The target is a YpoC family protein from Bacillales, or possibly a single domain of it. Its binding site lies mostly on helices, with some loop residues alongside, and mixes charged, polar and hydrophobic side chains.

Target sequence: MIAVNKQLISQIAVDDWYAKWDKLSSQIHEAHATRNGQAGQFMLEGIAHFIDFLCKASEIERYDAQQSYELLPLNSGERLAFVQGNPAQYASYRQLDELYKETKKRCARLRI

We begin with a 64-residue minibinder: SRNDELFRRLYDIVAELVDDPDGVESARAVREGDLSVSFKKMLFRNAAEKYGLEDEVKEILDAL

Every structure and effect on binding below is presumably a reasonable guess from computer prediction, but none has been measured. Each trial makes one mutation in the reference, meaning the best design so far, which at first is the starting minibinder.

## Trial 1: Asp34 to Glu

The binder's Asp34 sits in a loop and only grazes the target's Gln89. Changing it to Glu is likely, relative to the reference, to be very detrimental to binding, and is not kept.

The variant has no reliably predicted placement on the target. The weak contact does not explain this, though the loop may need the shorter side chain to hold its shape.

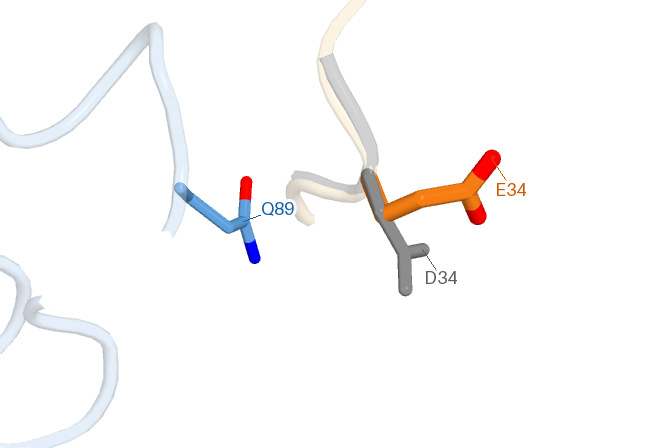
Asp34 to Glu overlaid on the reference pose beside the target's Gln89, with the old side chain gray, the new one orange and target residues blue. Dashes in these pictures mark polar contacts in a single prediction; the text counts only contacts that most of the models share.

## Trial 2: Glu25 to Arg

Glu25, in the binder's second helix, hydrogen bonds to the target's Tyr90 and rests against both Tyr90 and Arg94. The Arg variant's predicted grip is looser than before, so Glu stays.

Arg25 finds no lasting partner. Farther off, the binder's Met42 loses contact with the target's Glu78, and Asn46 with the target's Leu74. Arginine cannot accept a hydrogen bond as a carboxylate does, and Arg94 may repel it.

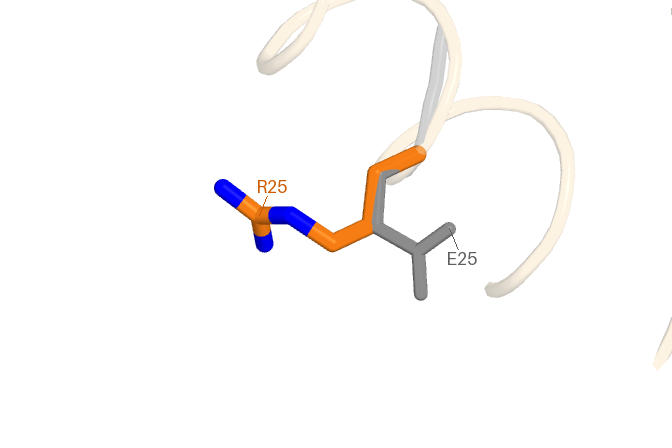
Glu25 to Arg, with the old binder overlaid on the new pose and no target residue near enough to draw.

## Trial 3: Asn46 to Phe

In the binder's third helix, Asn46 lies against the target's Leu74 and Asn75 and hydrogen bonds to the latter. After mutation to Phe, the predicted affinity is much lower, and the reference stands.

No dependable pose emerges. Phenylalanine's side chain cannot supply that hydrogen bond, and its ring is probably too bulky here.

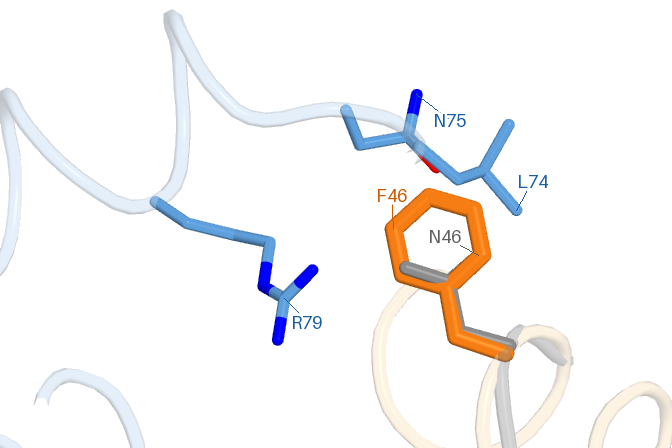
Asn46 to Phe overlaid on the reference pose, with the target's Leu74, Asn75 and Arg79.

## Trial 4: Leu43 to Tyr

Leu43, also in the binder's third helix, leans on the target's Gln95. As far as predicted binding goes, Tyr here is strongly detrimental, and is dropped.

The arrangement of the complex becomes uncertain. A space that suits leucine may not take a long, rigid ring with a polar tip.

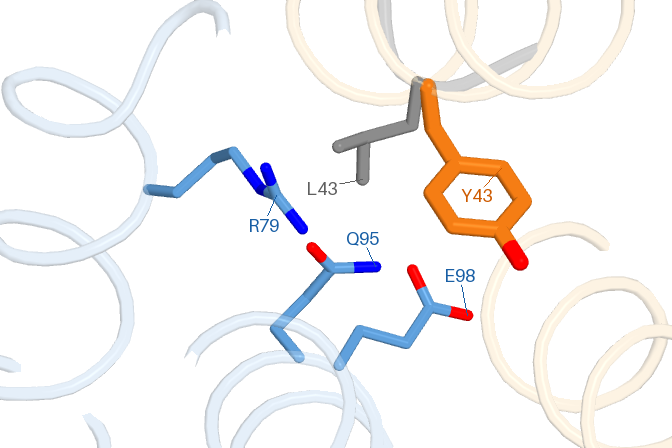
Leu43 to Tyr overlaid on the reference pose, with the target's Arg79, Gln95 and Glu98.

## Trial 5: Arg28 to Thr

Arg28, in the binder's second helix, just brushes the target's Tyr90. Mutating it to Thr makes predicted binding much weaker, so Arg remains.

The variant cannot be placed with confidence. So small a contact hardly accounts for this, but threonine favors helices less than arginine does, which may matter.

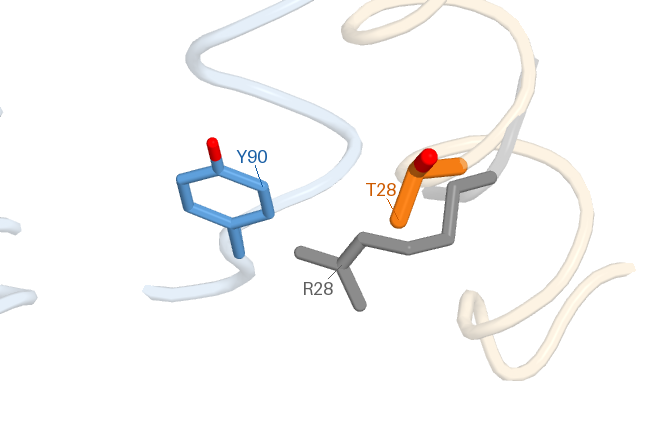
Arg28 to Thr overlaid on the reference pose, next to the target's Tyr90.

## Trial 6: Arg28 to Asn

The same binder arginine, at the edge of the target's Tyr90, now becomes Asn. Taken on its own, this mutation appears to strongly disfavor predicted binding, and is discarded.

Again the pose is unreliable. Both replacements are short, uncharged and poorer at forming helices, so arginine may be supporting the binder's own structure.

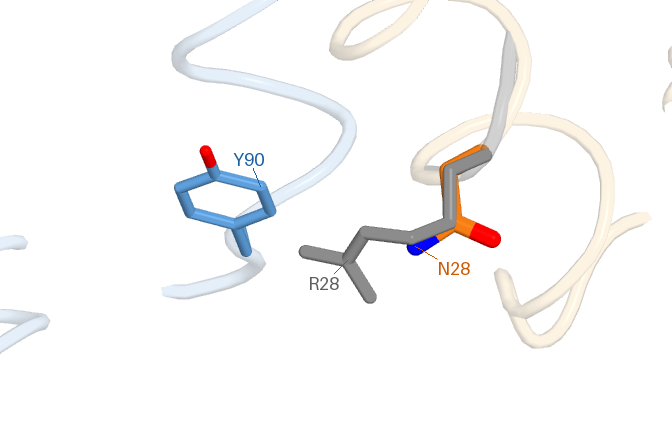
Arg28 to Asn overlaid on the reference pose, next to the target's Tyr90.

## Trial 7: Ala29 to Leu

The binder's Ala29, in the second helix, nestles among the target's Tyr90, Ala91 and Arg94. Leu in its place is likely to be very detrimental to binding relative to the reference, and we keep Ala.

No trustworthy complex is predicted. When a lone methyl group already meets three residues, a larger side chain probably pushes the surfaces apart.

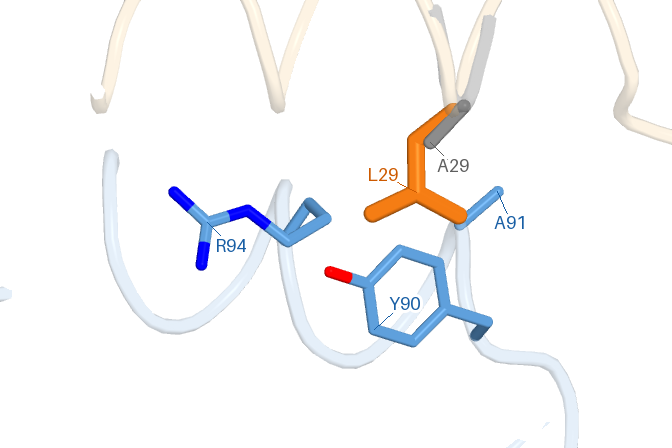
Ala29 to Leu overlaid on the reference pose, with the target's Tyr90, Ala91 and Arg94.

## Trial 8: Met42 to Asn

Met42 extends from the binder's third helix to lie along the target's Asn75 and Glu78. The Asn variant's modelled grip is far looser than before, and it is set aside.

Its position on the target is unclear. Although both partners are polar, they seem to suit a long nonpolar chain, which asparagine cannot provide.

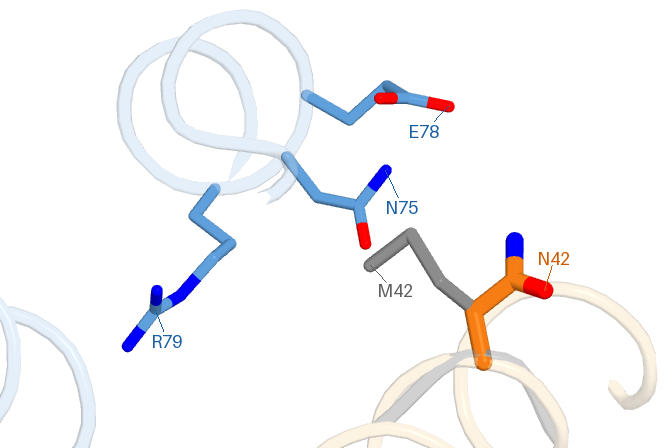
Met42 to Asn overlaid on the reference pose, with the target's Asn75, Glu78 and Arg79.

## Trial 9: Leu35 to Met

From the binder's loop, Leu35 touches the target's Phe82 and Ala91. After mutation to Met, the predicted affinity is higher, and this variant becomes the reference.

Met35 keeps the contact with Phe82 but gives up Ala91. The gain may therefore come from a better fit, since methionine is flexible and its sulfur sits well against aromatic rings.

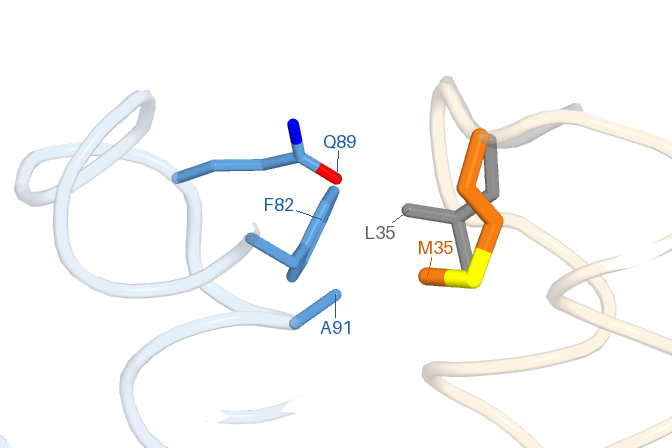
Leu35 to Met, with the target's Phe82, Gln89 and Ala91.

## Trial 10: Ala47 to Met

Ala47, in the binder's third helix, has no persistent contact with the target. As far as predicted binding goes, Met here is beneficial, and it joins Met35 in the reference.

Met47 makes no steady contact either, but the interface shifts. The binder's Lys50 gains a salt bridge to the target's Glu98, and the binder's Ser26 settles against that glutamate. Meanwhile, the target's Arg94 loses its salt bridge with Asp22 and its packing with Glu25, and Asp22 moves near the target's like-charged Asp97. The benefit is presumably indirect, perhaps through altered packing within the binder.

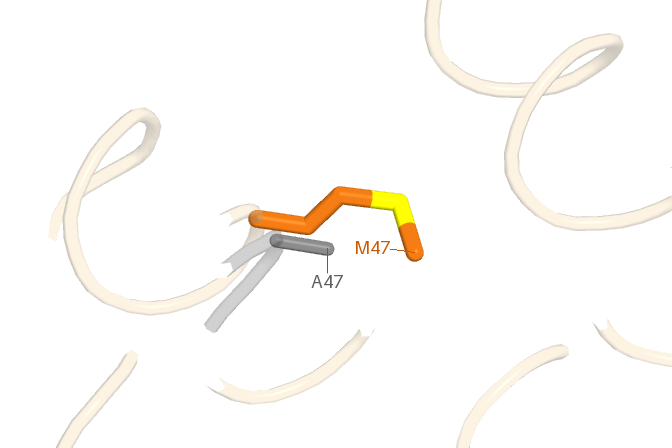
Ala47 to Met, with no target residue near enough to draw.

## Trial 11: Asp22 to Glu

Asp22, in the binder's second helix, forms a salt bridge with the target's Lys101 while lying near its Asp97. Lengthening it to Glu makes predicted binding much weaker, so Asp is retained.

Glu22 makes a salt bridge and a backbone hydrogen bond to the target's Arg94, and the binder's Glu25 regains contact there. However, the Lys101 bridge is lost and Asp97 is still close. Pairing with Lys101 seems to matter more than pairing with Arg94.

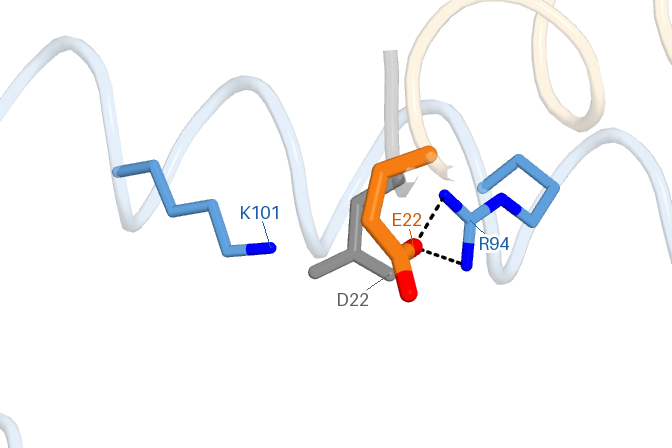
Asp22 to Glu, with the target's Arg94 and Lys101.

## Trial 12: Asn46 to Thr

In the present reference, the binder's Asn46 touches the target's Leu74 and hydrogen bonds to its Asn75. Taken on its own, mutation to Thr appears to favor predicted binding, and it is carried forward.

Thr46 preserves both interactions. The binder's Glu49 now also reaches Leu74, while Phe39 loses contact with the target's Arg79. Threonine plausibly fits because it offers a hydroxyl for Asn75 and a methyl for Leu74 without phenylalanine's bulk.

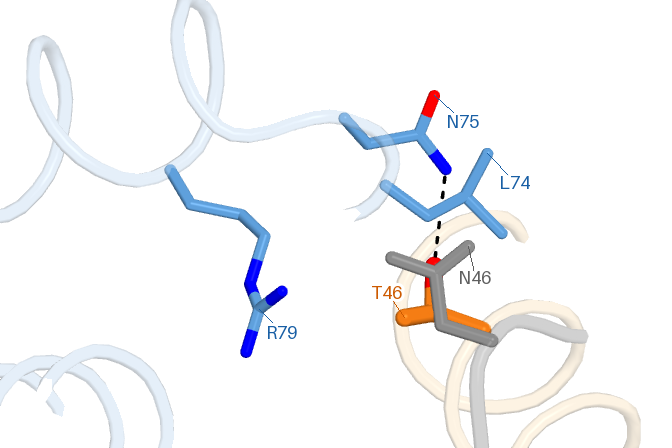
Asn46 to Thr, with the target's Leu74, Asn75 and Arg79.

## Trial 13: Met42 to Glu

The binder's Met42 still rests on the target's Asn75 and Glu78. Glu here is likely, relative to the reference, to be highly detrimental to binding, and Met stays.

The binder adopts a different pose, in which Glu42 hydrogen bonds to the target's Gln95 and lies near its like-charged Glu98. As with Asn, nonpolar packing is probably lost, and repulsion from Glu78 may add to the cost.

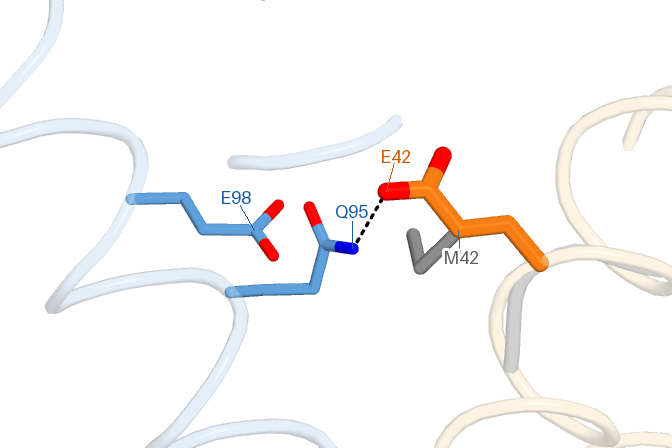
Met42 to Glu, with the old binder overlaid on the new pose and the target's Gln95 and Glu98 drawn.

## Trial 14: Met35 to Leu

The binder's Met35, lying against the target's Phe82, returns to Leu. This variant's predicted grip is looser than before, so the reference keeps Met.

Leu35 still touches Phe82, but its neighbor Asp34 loses a backbone hydrogen bond to the target's Gln89. Methionine is thus preferred in both backgrounds, perhaps because it lets the loop sit more comfortably.

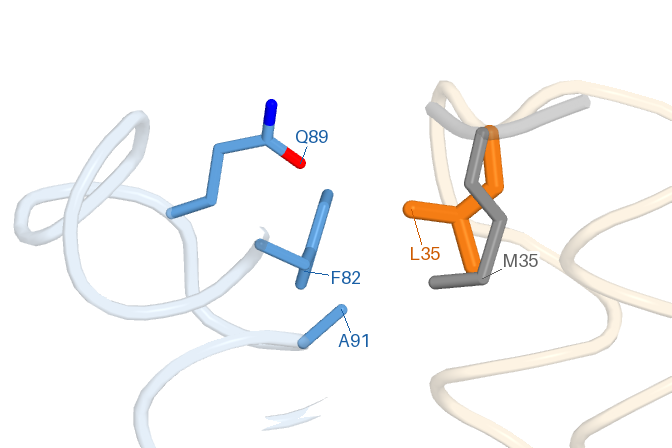
Met35 to Leu, with the target's Phe82, Gln89 and Ala91.

## Trial 15: Phe39 to Leu

Phe39, in the binder's third helix, presses against the target's Glu78 and Phe82. After mutation to Leu, the expected affinity is far lower, and the change is not adopted.

The prediction settles on no clear pose. Hydrophobicity alone seems insufficient, and the ring's broad, flat surface is probably needed beside Phe82.

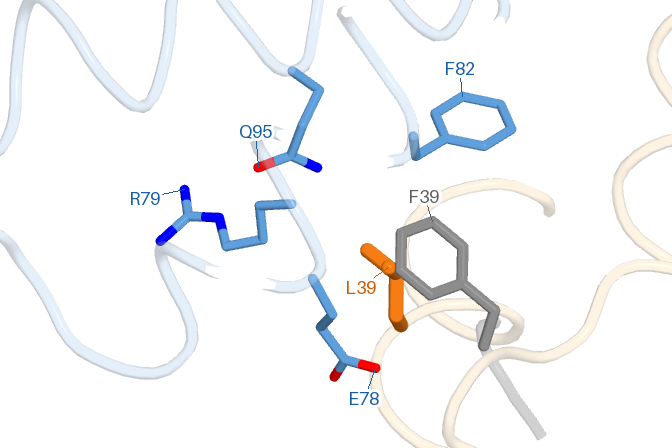
Phe39 to Leu overlaid on the reference pose, with the target's Glu78, Arg79, Phe82 and Gln95.

## Trial 16: Thr46 to Ser

The binder's Thr46 contacts the target's Leu74 and hydrogen bonds to its Asn75. As far as predicted binding goes, Ser is very detrimental, so Thr remains.

Ser46 keeps the hydrogen bond but loses Leu74. The binder's Phe39 regains the target's Arg79, yet Glu25, Ser26 and Ala29 lose their packing against the target's Tyr90, Glu98 and Ala91, respectively. Both Asn and Thr reach Leu74, which suggests that the hydrogen bond needs this packing beside it.

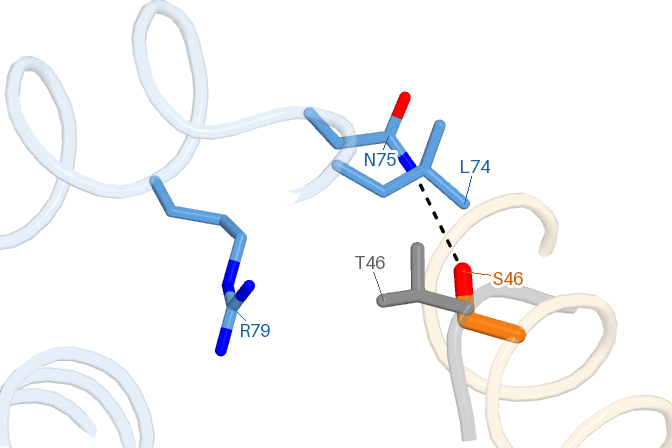
Thr46 to Ser, with the target's Leu74, Asn75 and Arg79.

## What the target wants

The best design is the reference from trial 12, carrying Leu35 to Met, Ala47 to Met and Asn46 to Thr. It is predicted to bind far better than the starting design, with a confidently modelled interface.

Final sequence: SRNDELFRRLYDIVAELVDDPDGVESARAVREGDMSVSFKKMLFRTMAEKYGLEDEVKEILDAL

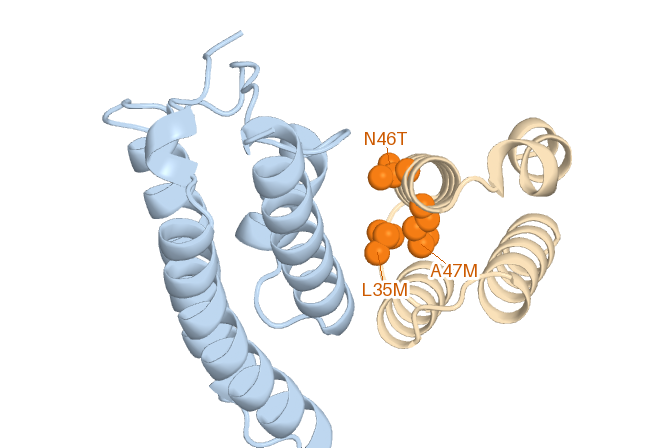
The final complex, with the target pale blue, the binder pale orange and the side chains that differ from the start as orange spheres.

On the binder's second helix, the predictions favor a short acid at 22 for the target's Lys101, Glu at 25 for its Tyr90, and tiny Ala at 29 against its Tyr90, Ala91 and Arg94. The binder's Ser26 hydrogen bonds to the target's Arg94 and Glu98, and Lys50 on the third helix pairs with the target's Glu98 and Glu102, though neither position was varied.

Across the loop and third helix, the predictions favor flexible Met35 and aromatic Phe39 against the target's Phe82, nonpolar Met42 along its Asn75 and Glu78, and Leu43 against its Arg79 and Gln95. Binder position 46 does best with Thr, which both packs and hydrogen bonds. Arg28, Asp34 and Met47 are also preferred, despite limited or no direct contact.

The predictions disfavor added bulk at binder positions 29, 43 and 46, smaller side chains at 39 and 46, and short neutral replacements at 28. They also argue against polar or acidic residues at 42, a positive charge at 25, and even the modest step from Asp to Glu at 22 or 34.